Mutations in a minibinder against an autophagy-related protein from Heterotrichida

The binder covered a target surface made of a short strand, the loop leading into it and neighboring helices, where aromatic and aliphatic side chains lay among several lysines. The structures and binding outcomes described here were all computed, not measured.

Target sequence: MSKSEIKEFKEKTPIEERKAKAAQMLQDNTDKFPIVLLRSKTCKYSLPAHKFIIDGNMTVGGFICAVRKYLWLKPTEGLYLYLQDTLPMLNVKLSDLYRTYSDPDGFLYMVYTNQEDKGF

Starting sequence of the 91-residue binder: MEKLEELEEAIKDFRESIKDLIEFIKQVEESLKNGKKLKVTLNPFGLIEVDDPDEIEDAIEVFIKALRRQIKRIKEAIKDVLEEEEEEEEQ

In the starting model, the binder's second strand ran along target I53 and placed F45 among target F52, F63, V67 and Y70. Its first helix lay against target W72, and its second stretched from target P48 to W72. Each round mutated the incumbent, the best design so far, and was compared with it. All mutations refer to the binder.

Round 1 introduced E49V and E90D. E49, in the second strand, had formed a salt bridge with target K21, while E90 had no steady target contact. With both installed, the binder was predicted to be superior, and it became the incumbent. V49 rested against target M25, K51 and I53 and made a backbone hydrogen bond with that lysine. Valine suits strands and nonpolar neighbors, so it plausibly improved the pairing, although it was not tested apart from E90D.

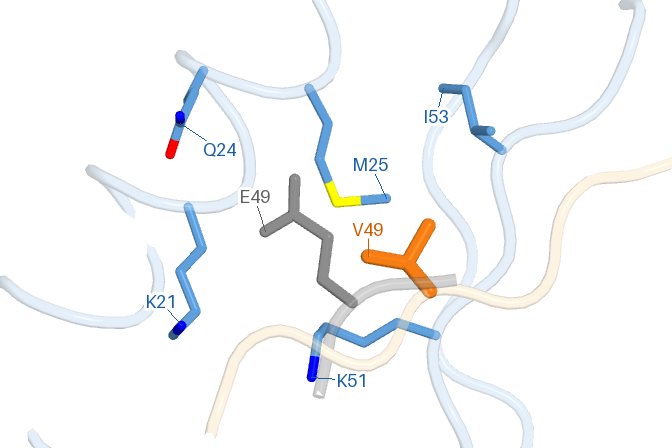
E49V near target K21, M25, K51 and I53, with the old side chain gray, the new one orange and target residues blue. These views use one predicted model apiece and draw its polar contacts as dashes; the text follows the consensus of the predictions, so the two can differ.

Round 2 combined V49P, E55S and R69G. V49 had paired with the target strand, and in the second helix E55 had formed a salt bridge with target K51 while R69 touched target Y45 and hydrogen-bonded to the L71 backbone. Once these were introduced, predicted binding weakened sharply, and the incumbent stayed. The variant could not be placed reliably. Proline lacks the amide hydrogen used in strand pairing, and the other mutations removed interacting side chains, so any of them could have been responsible.

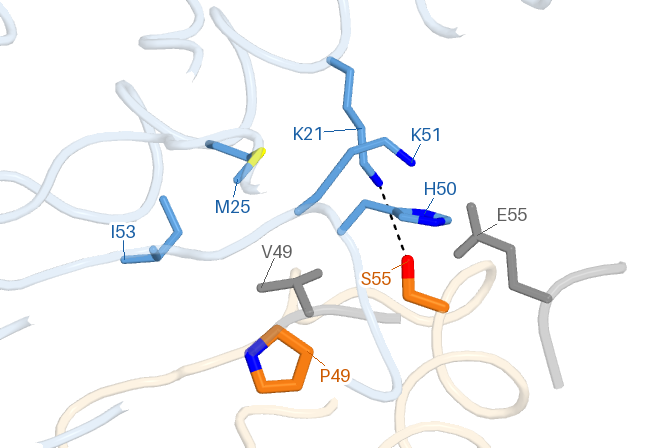
V49P and E55S near target K21, M25, K51 and I53.

Round 3 paired F45L with A59E. In the incumbent, F45 had touched target M58 and A66, and A59, in the second helix, had sat against target P48. The variant's engagement with the target likely faded greatly, and it was discarded. No dependable binding geometry emerged. Glutamate may have been too large and charged to lie against the proline, but this round could not separate that from the loss of the aromatic ring.

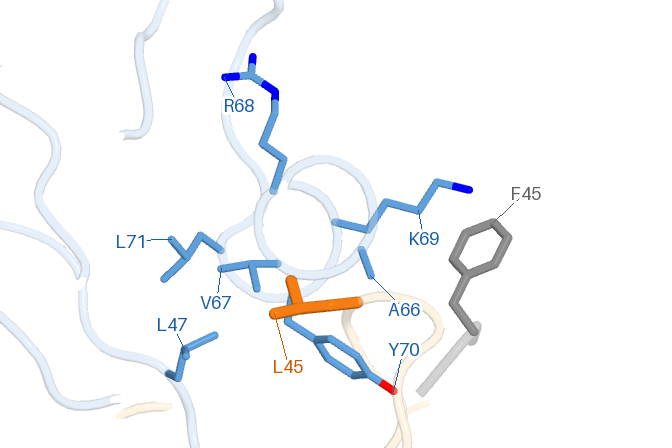
F45L laid onto the earlier design's pose, near target A66, V67, Y70 and L71.

Round 4 made N43R, I48S and R73K. The loop residue N43 had made a backbone hydrogen bond to target Y70, and I48 had nestled among target P48, A49, F52 and Y70. R73 had hydrogen-bonded to the target W72 backbone and formed a salt bridge with E77. Modeling suggested that the binder lost much of its affinity, so the incumbent remained. The complex was too uncertain to read. Serine at the largely nonpolar site of I48 was a plausible cause, though not an isolated one.

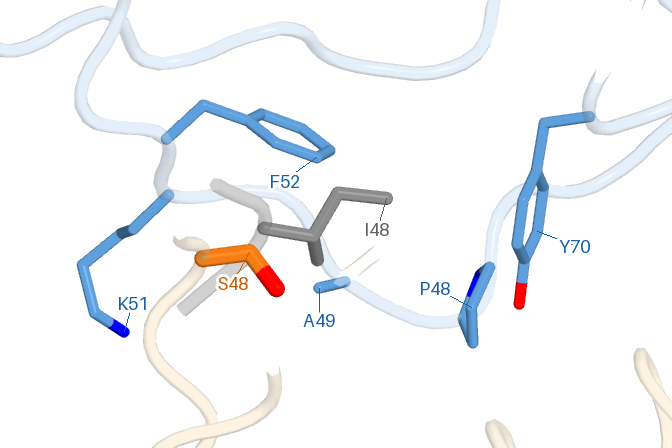
I48S near target P48, A49, F52 and Y70.

Round 5 tested D51N and E76W. D51, in the loop after the second strand, had formed salt bridges with target K21 and K51, whereas E76 had no steady partner. With these installed, the binder was predicted to be inferior and was set aside. Its position on the target was unresolved. Asparagine keeps the shape of aspartate but not its charge, which may have mattered between the lysines, although the new tryptophan could also have contributed.

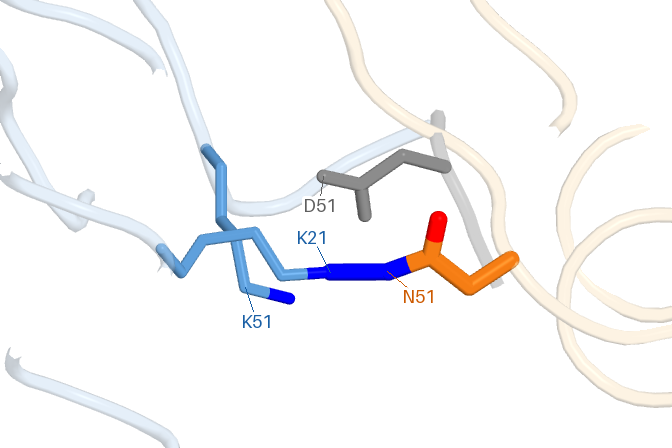
D51N near target K21 and K51.

Round 6 brought in N43S and D51A, changing the residue whose backbone bonded to target Y70 and the aspartate between target K21 and K51. Binding was computed to weaken greatly, and neither mutation was kept. Again no trustworthy arrangement was found. Serine could in principle preserve a backbone bond, but alanine cannot form salt bridges, so suspicion fell mainly on D51A.

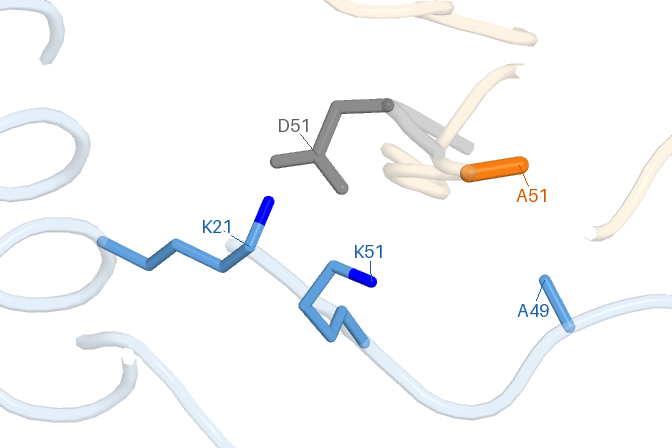
D51A laid onto the earlier design's pose, near target K21, A49 and K51.

Round 7 combined K39E, N43K and L47I. K39, in the first strand, had only grazed target D28, while N43 and L47 had made backbone hydrogen bonds with target Y70 and I53, respectively. The variant's engagement likely intensified, and it became the incumbent. Both bonds persisted, and I47 added side-chain contact with target I53. The preference of isoleucine for strands may have helped, though the mutations were not separated. E39 lay near the like-charged target D28, which offered no explanation for the gain.

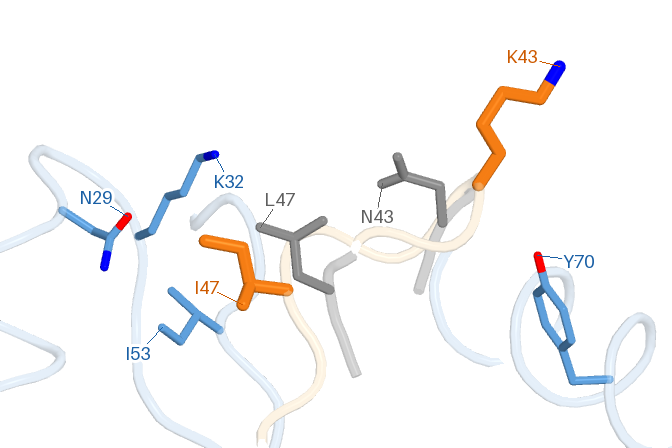
L47I and N43K near target N29, K32, I53 and Y70.

Round 8 introduced L42Q and E55F. L42, in the first strand, had leaned on target Y70, and E55 had formed a salt bridge with target K51. Modeling suggested a large loss of affinity, and the incumbent was retained. The variant had no well-defined placement. A polar group beside the tyrosine ring and an uncharged ring beside the lysine were both plausible mismatches.

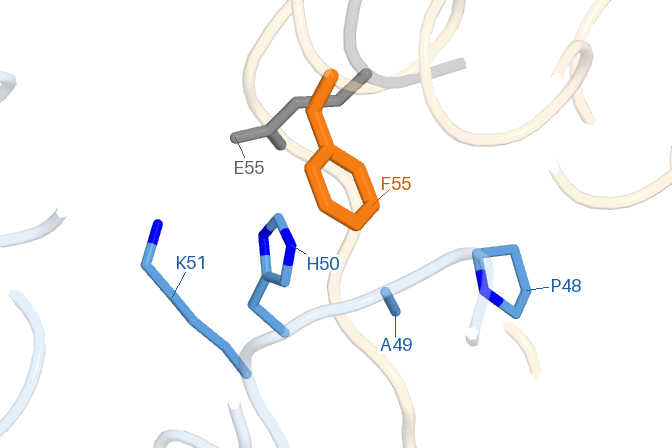
E55F near target P48, A49, H50 and K51.

Round 9 revisited F45L, now with I64V and Q70N. F45 had lain among target F52, I54, F63, A66, V67 and Y70. Binder Q70 had touched target W72, and I64 had no steady target contact. With all three installed, the binder was predicted to be superior and took over as incumbent. L45 kept the same neighbors except I54, N70 only brushed the tryptophan, and binder A66 now met it. The contacts did not clearly explain the gain. Leucine evidently could fill this hydrophobic pocket, which pointed to A59E as the likelier problem in round 3, although the background had also changed.

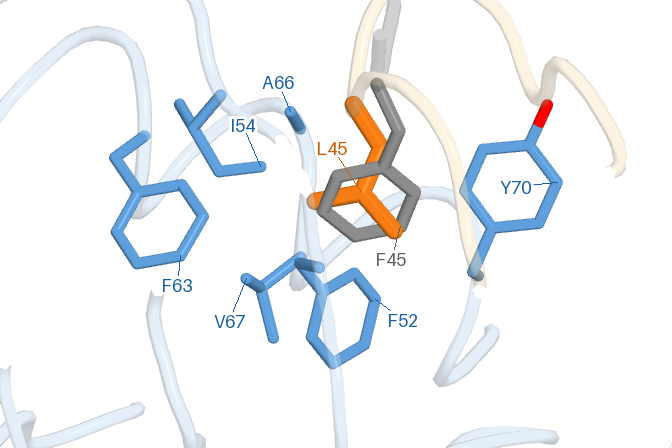
F45L near target F52, I54, F63, A66, V67 and Y70.

Round 10 paired E39K with P44G. E39 had lightly touched target Q24 and I53, and the loop residue P44 had rested on target A66 and K69. When these were introduced, predicted binding stayed about the same, and the incumbent was kept. K39 formed a salt bridge with target D28, but G44 only skimmed target M58 and A66, and binder L45 and V49 lost touch with target V67 and M25, respectively. Better charge pairing may have offset looser packing.

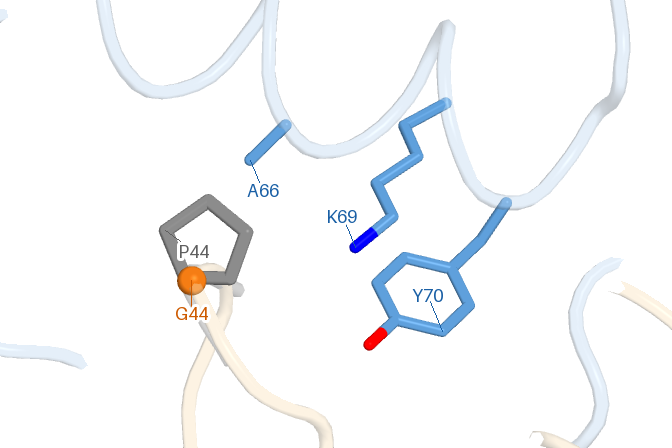
P44G near target A66, K69 and Y70.

Round 11 made D13W and K65D. D13, in the first helix, had touched target W72, while K65 had no steady target contact. The variant's engagement likely strengthened, making it the incumbent. W13 reached both W72 and L73 of the target, and binder R73 regained a hydrogen bond to the W72 backbone that had lapsed in round 9. A broad indole probably covered this nonpolar patch better than a carboxylate, though an indirect effect of D65, which stayed clear of the target, was not excluded.

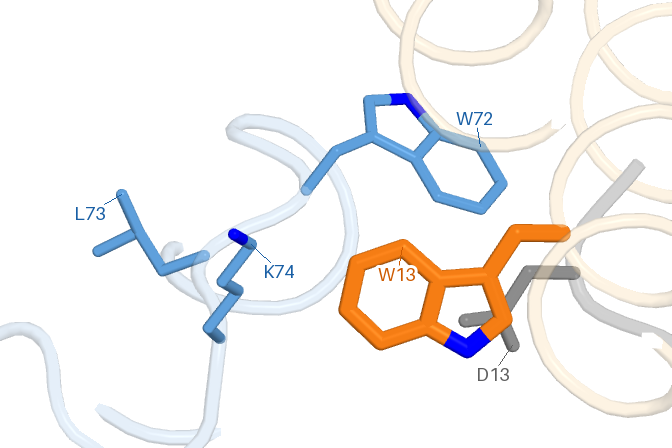
D13W near target W72, L73 and K74.

Round 12 tested D20P and K43F. D20, in the first helix, had formed a salt bridge with target K69, and K43 had made the backbone bond to target Y70. Modeling suggested that the binder retained its affinity, and the incumbent stood. P20 traded the salt bridge for contact with target Y70, while F43 preserved the backbone bond. That bond's survival with asparagine, lysine and phenylalanine suggested that position 43 acted mainly through its main chain.

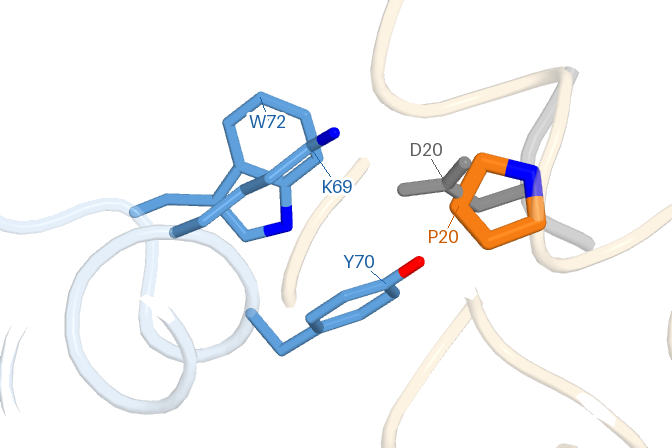
D20P near target K69, Y70 and W72.

Round 13 combined S17T and D51G. S17, in the first helix, had lain against target W72, and D51 had bridged target K21 and K51. With these installed, the binder was predicted to be far inferior and was dropped. T17 touched the tryptophan and hydrogen-bonded to it, but G51 had no steady contact. Binder I47 also lost its backbone bond with target I53, and D20 lost its salt bridge. Together with rounds 5 and 6, this suggested that the aspartate helped hold the strand in position.

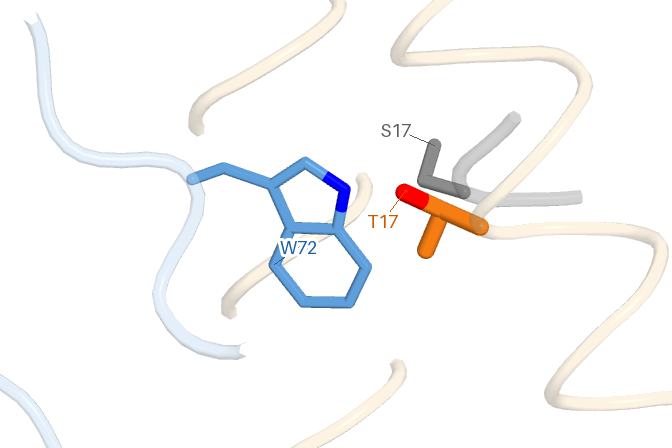
S17T near target W72.

Round 14 introduced P44F and L45R. P44 had rested on target A66 and K69, and L45 had occupied the hydrophobic pocket. Binding was computed to weaken severely, and the incumbent remained. No credible complex was obtained. Burying a charged arginine in that pocket would probably be costly, and phenylalanine may also have crowded the loop.

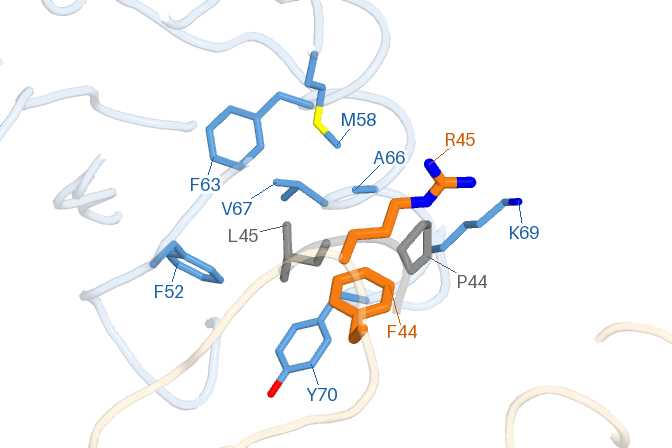
L45R and P44F near target F52, F63, A66, V67 and Y70.

Round 15 made S17A, E84G and Q91D. Only S17 had a steady target contact, with W72. The variant's engagement likely faded, and it was not carried forward. A17 still touched the tryptophan and the other positions stayed away from the target, so the contacts did not account for the decline. Loss of the serine hydroxyl or a helix loosened by glycine may have contributed.

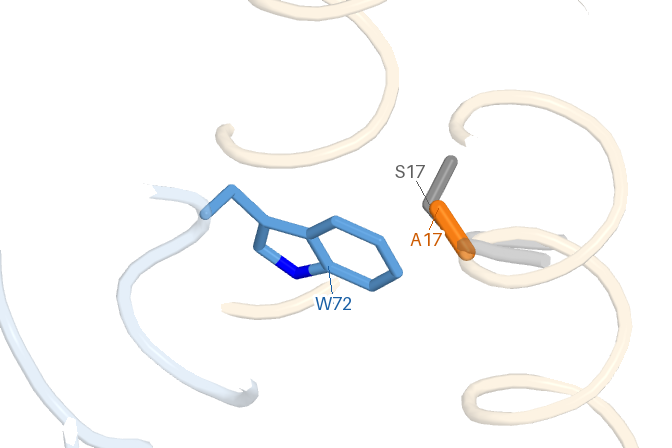
S17A near target W72.

Round 16 combined L42R, R69V and N70Q. L42 had leaned on target Y70, R69 had engaged target Y45 and the L71 backbone, and N70 had brushed target W72. Modeling suggested that the binder lost much of its affinity, and the incumbent was unchanged. Its placement could not be established. Glutamine at 70 had been accommodated earlier, so the likelier causes were the loss of nonpolar packing at 42 or of arginine's reach at 69, echoing rounds 8 and 2.

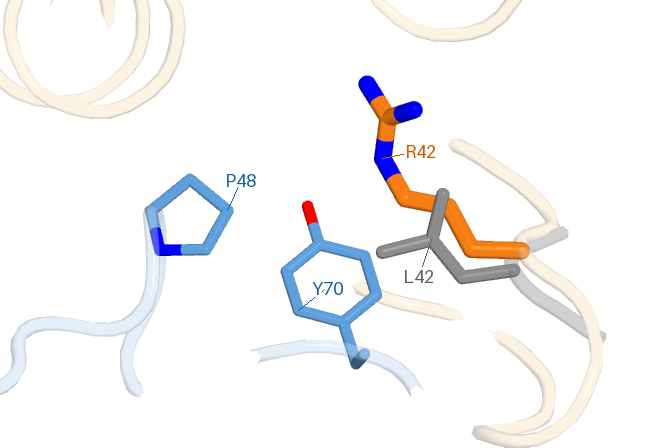
L42R near target P48 and Y70.

The best design overall came from round 11 and carried D13W, K39E, N43K, F45L, L47I, E49V, I64V, K65D, Q70N and E90D. It was predicted to bind far better than the starting design, with a confidently modeled interface.

Final sequence: MEKLEELEEAIKWFRESIKDLIEFIKQVEESLKNGKKLEVTLKPLGIIVVDDPDEIEDAIEVFVDALRRNIKRIKEAIKDVLEEEEEEEDQ

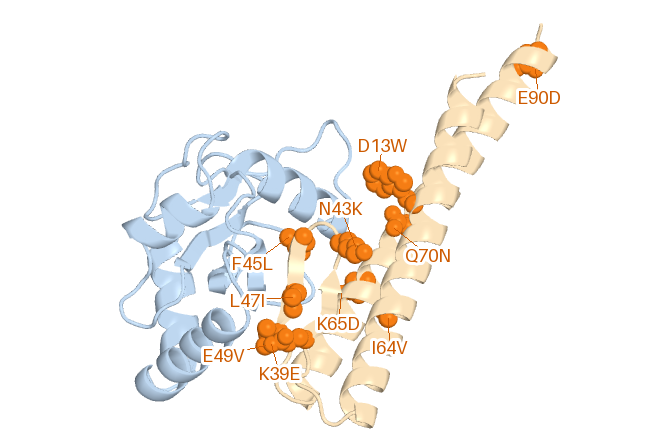
The final complex, with the target pale blue, the binder pale orange and side chains that differ from the start as orange spheres.

Since mutations always came in groups, the preferences at single positions remained inferences. The predictions favored a binder strand paired with target K51 and I53, with branched hydrophobic residues at binder positions 47 to 49 and leucine or phenylalanine at 45 in the pocket lined by target F52, F63, V67 and Y70. Around this core they favored acidic residues at 51 and 55 facing the target lysines, leucine at 42 against target Y70 and a small residue at 59 against target P48. They also favored tryptophan at 13 over target W72 and L73, serine at 17, and arginine at 69 and 73 to reach the target backbone. Positions 20, 39 and 43 appeared more permissive. The changes to avoid, on these predictions, were proline in the paired strand, polar or charged groups at the nonpolar contacts and, most consistently, removal of the negative charge at 51.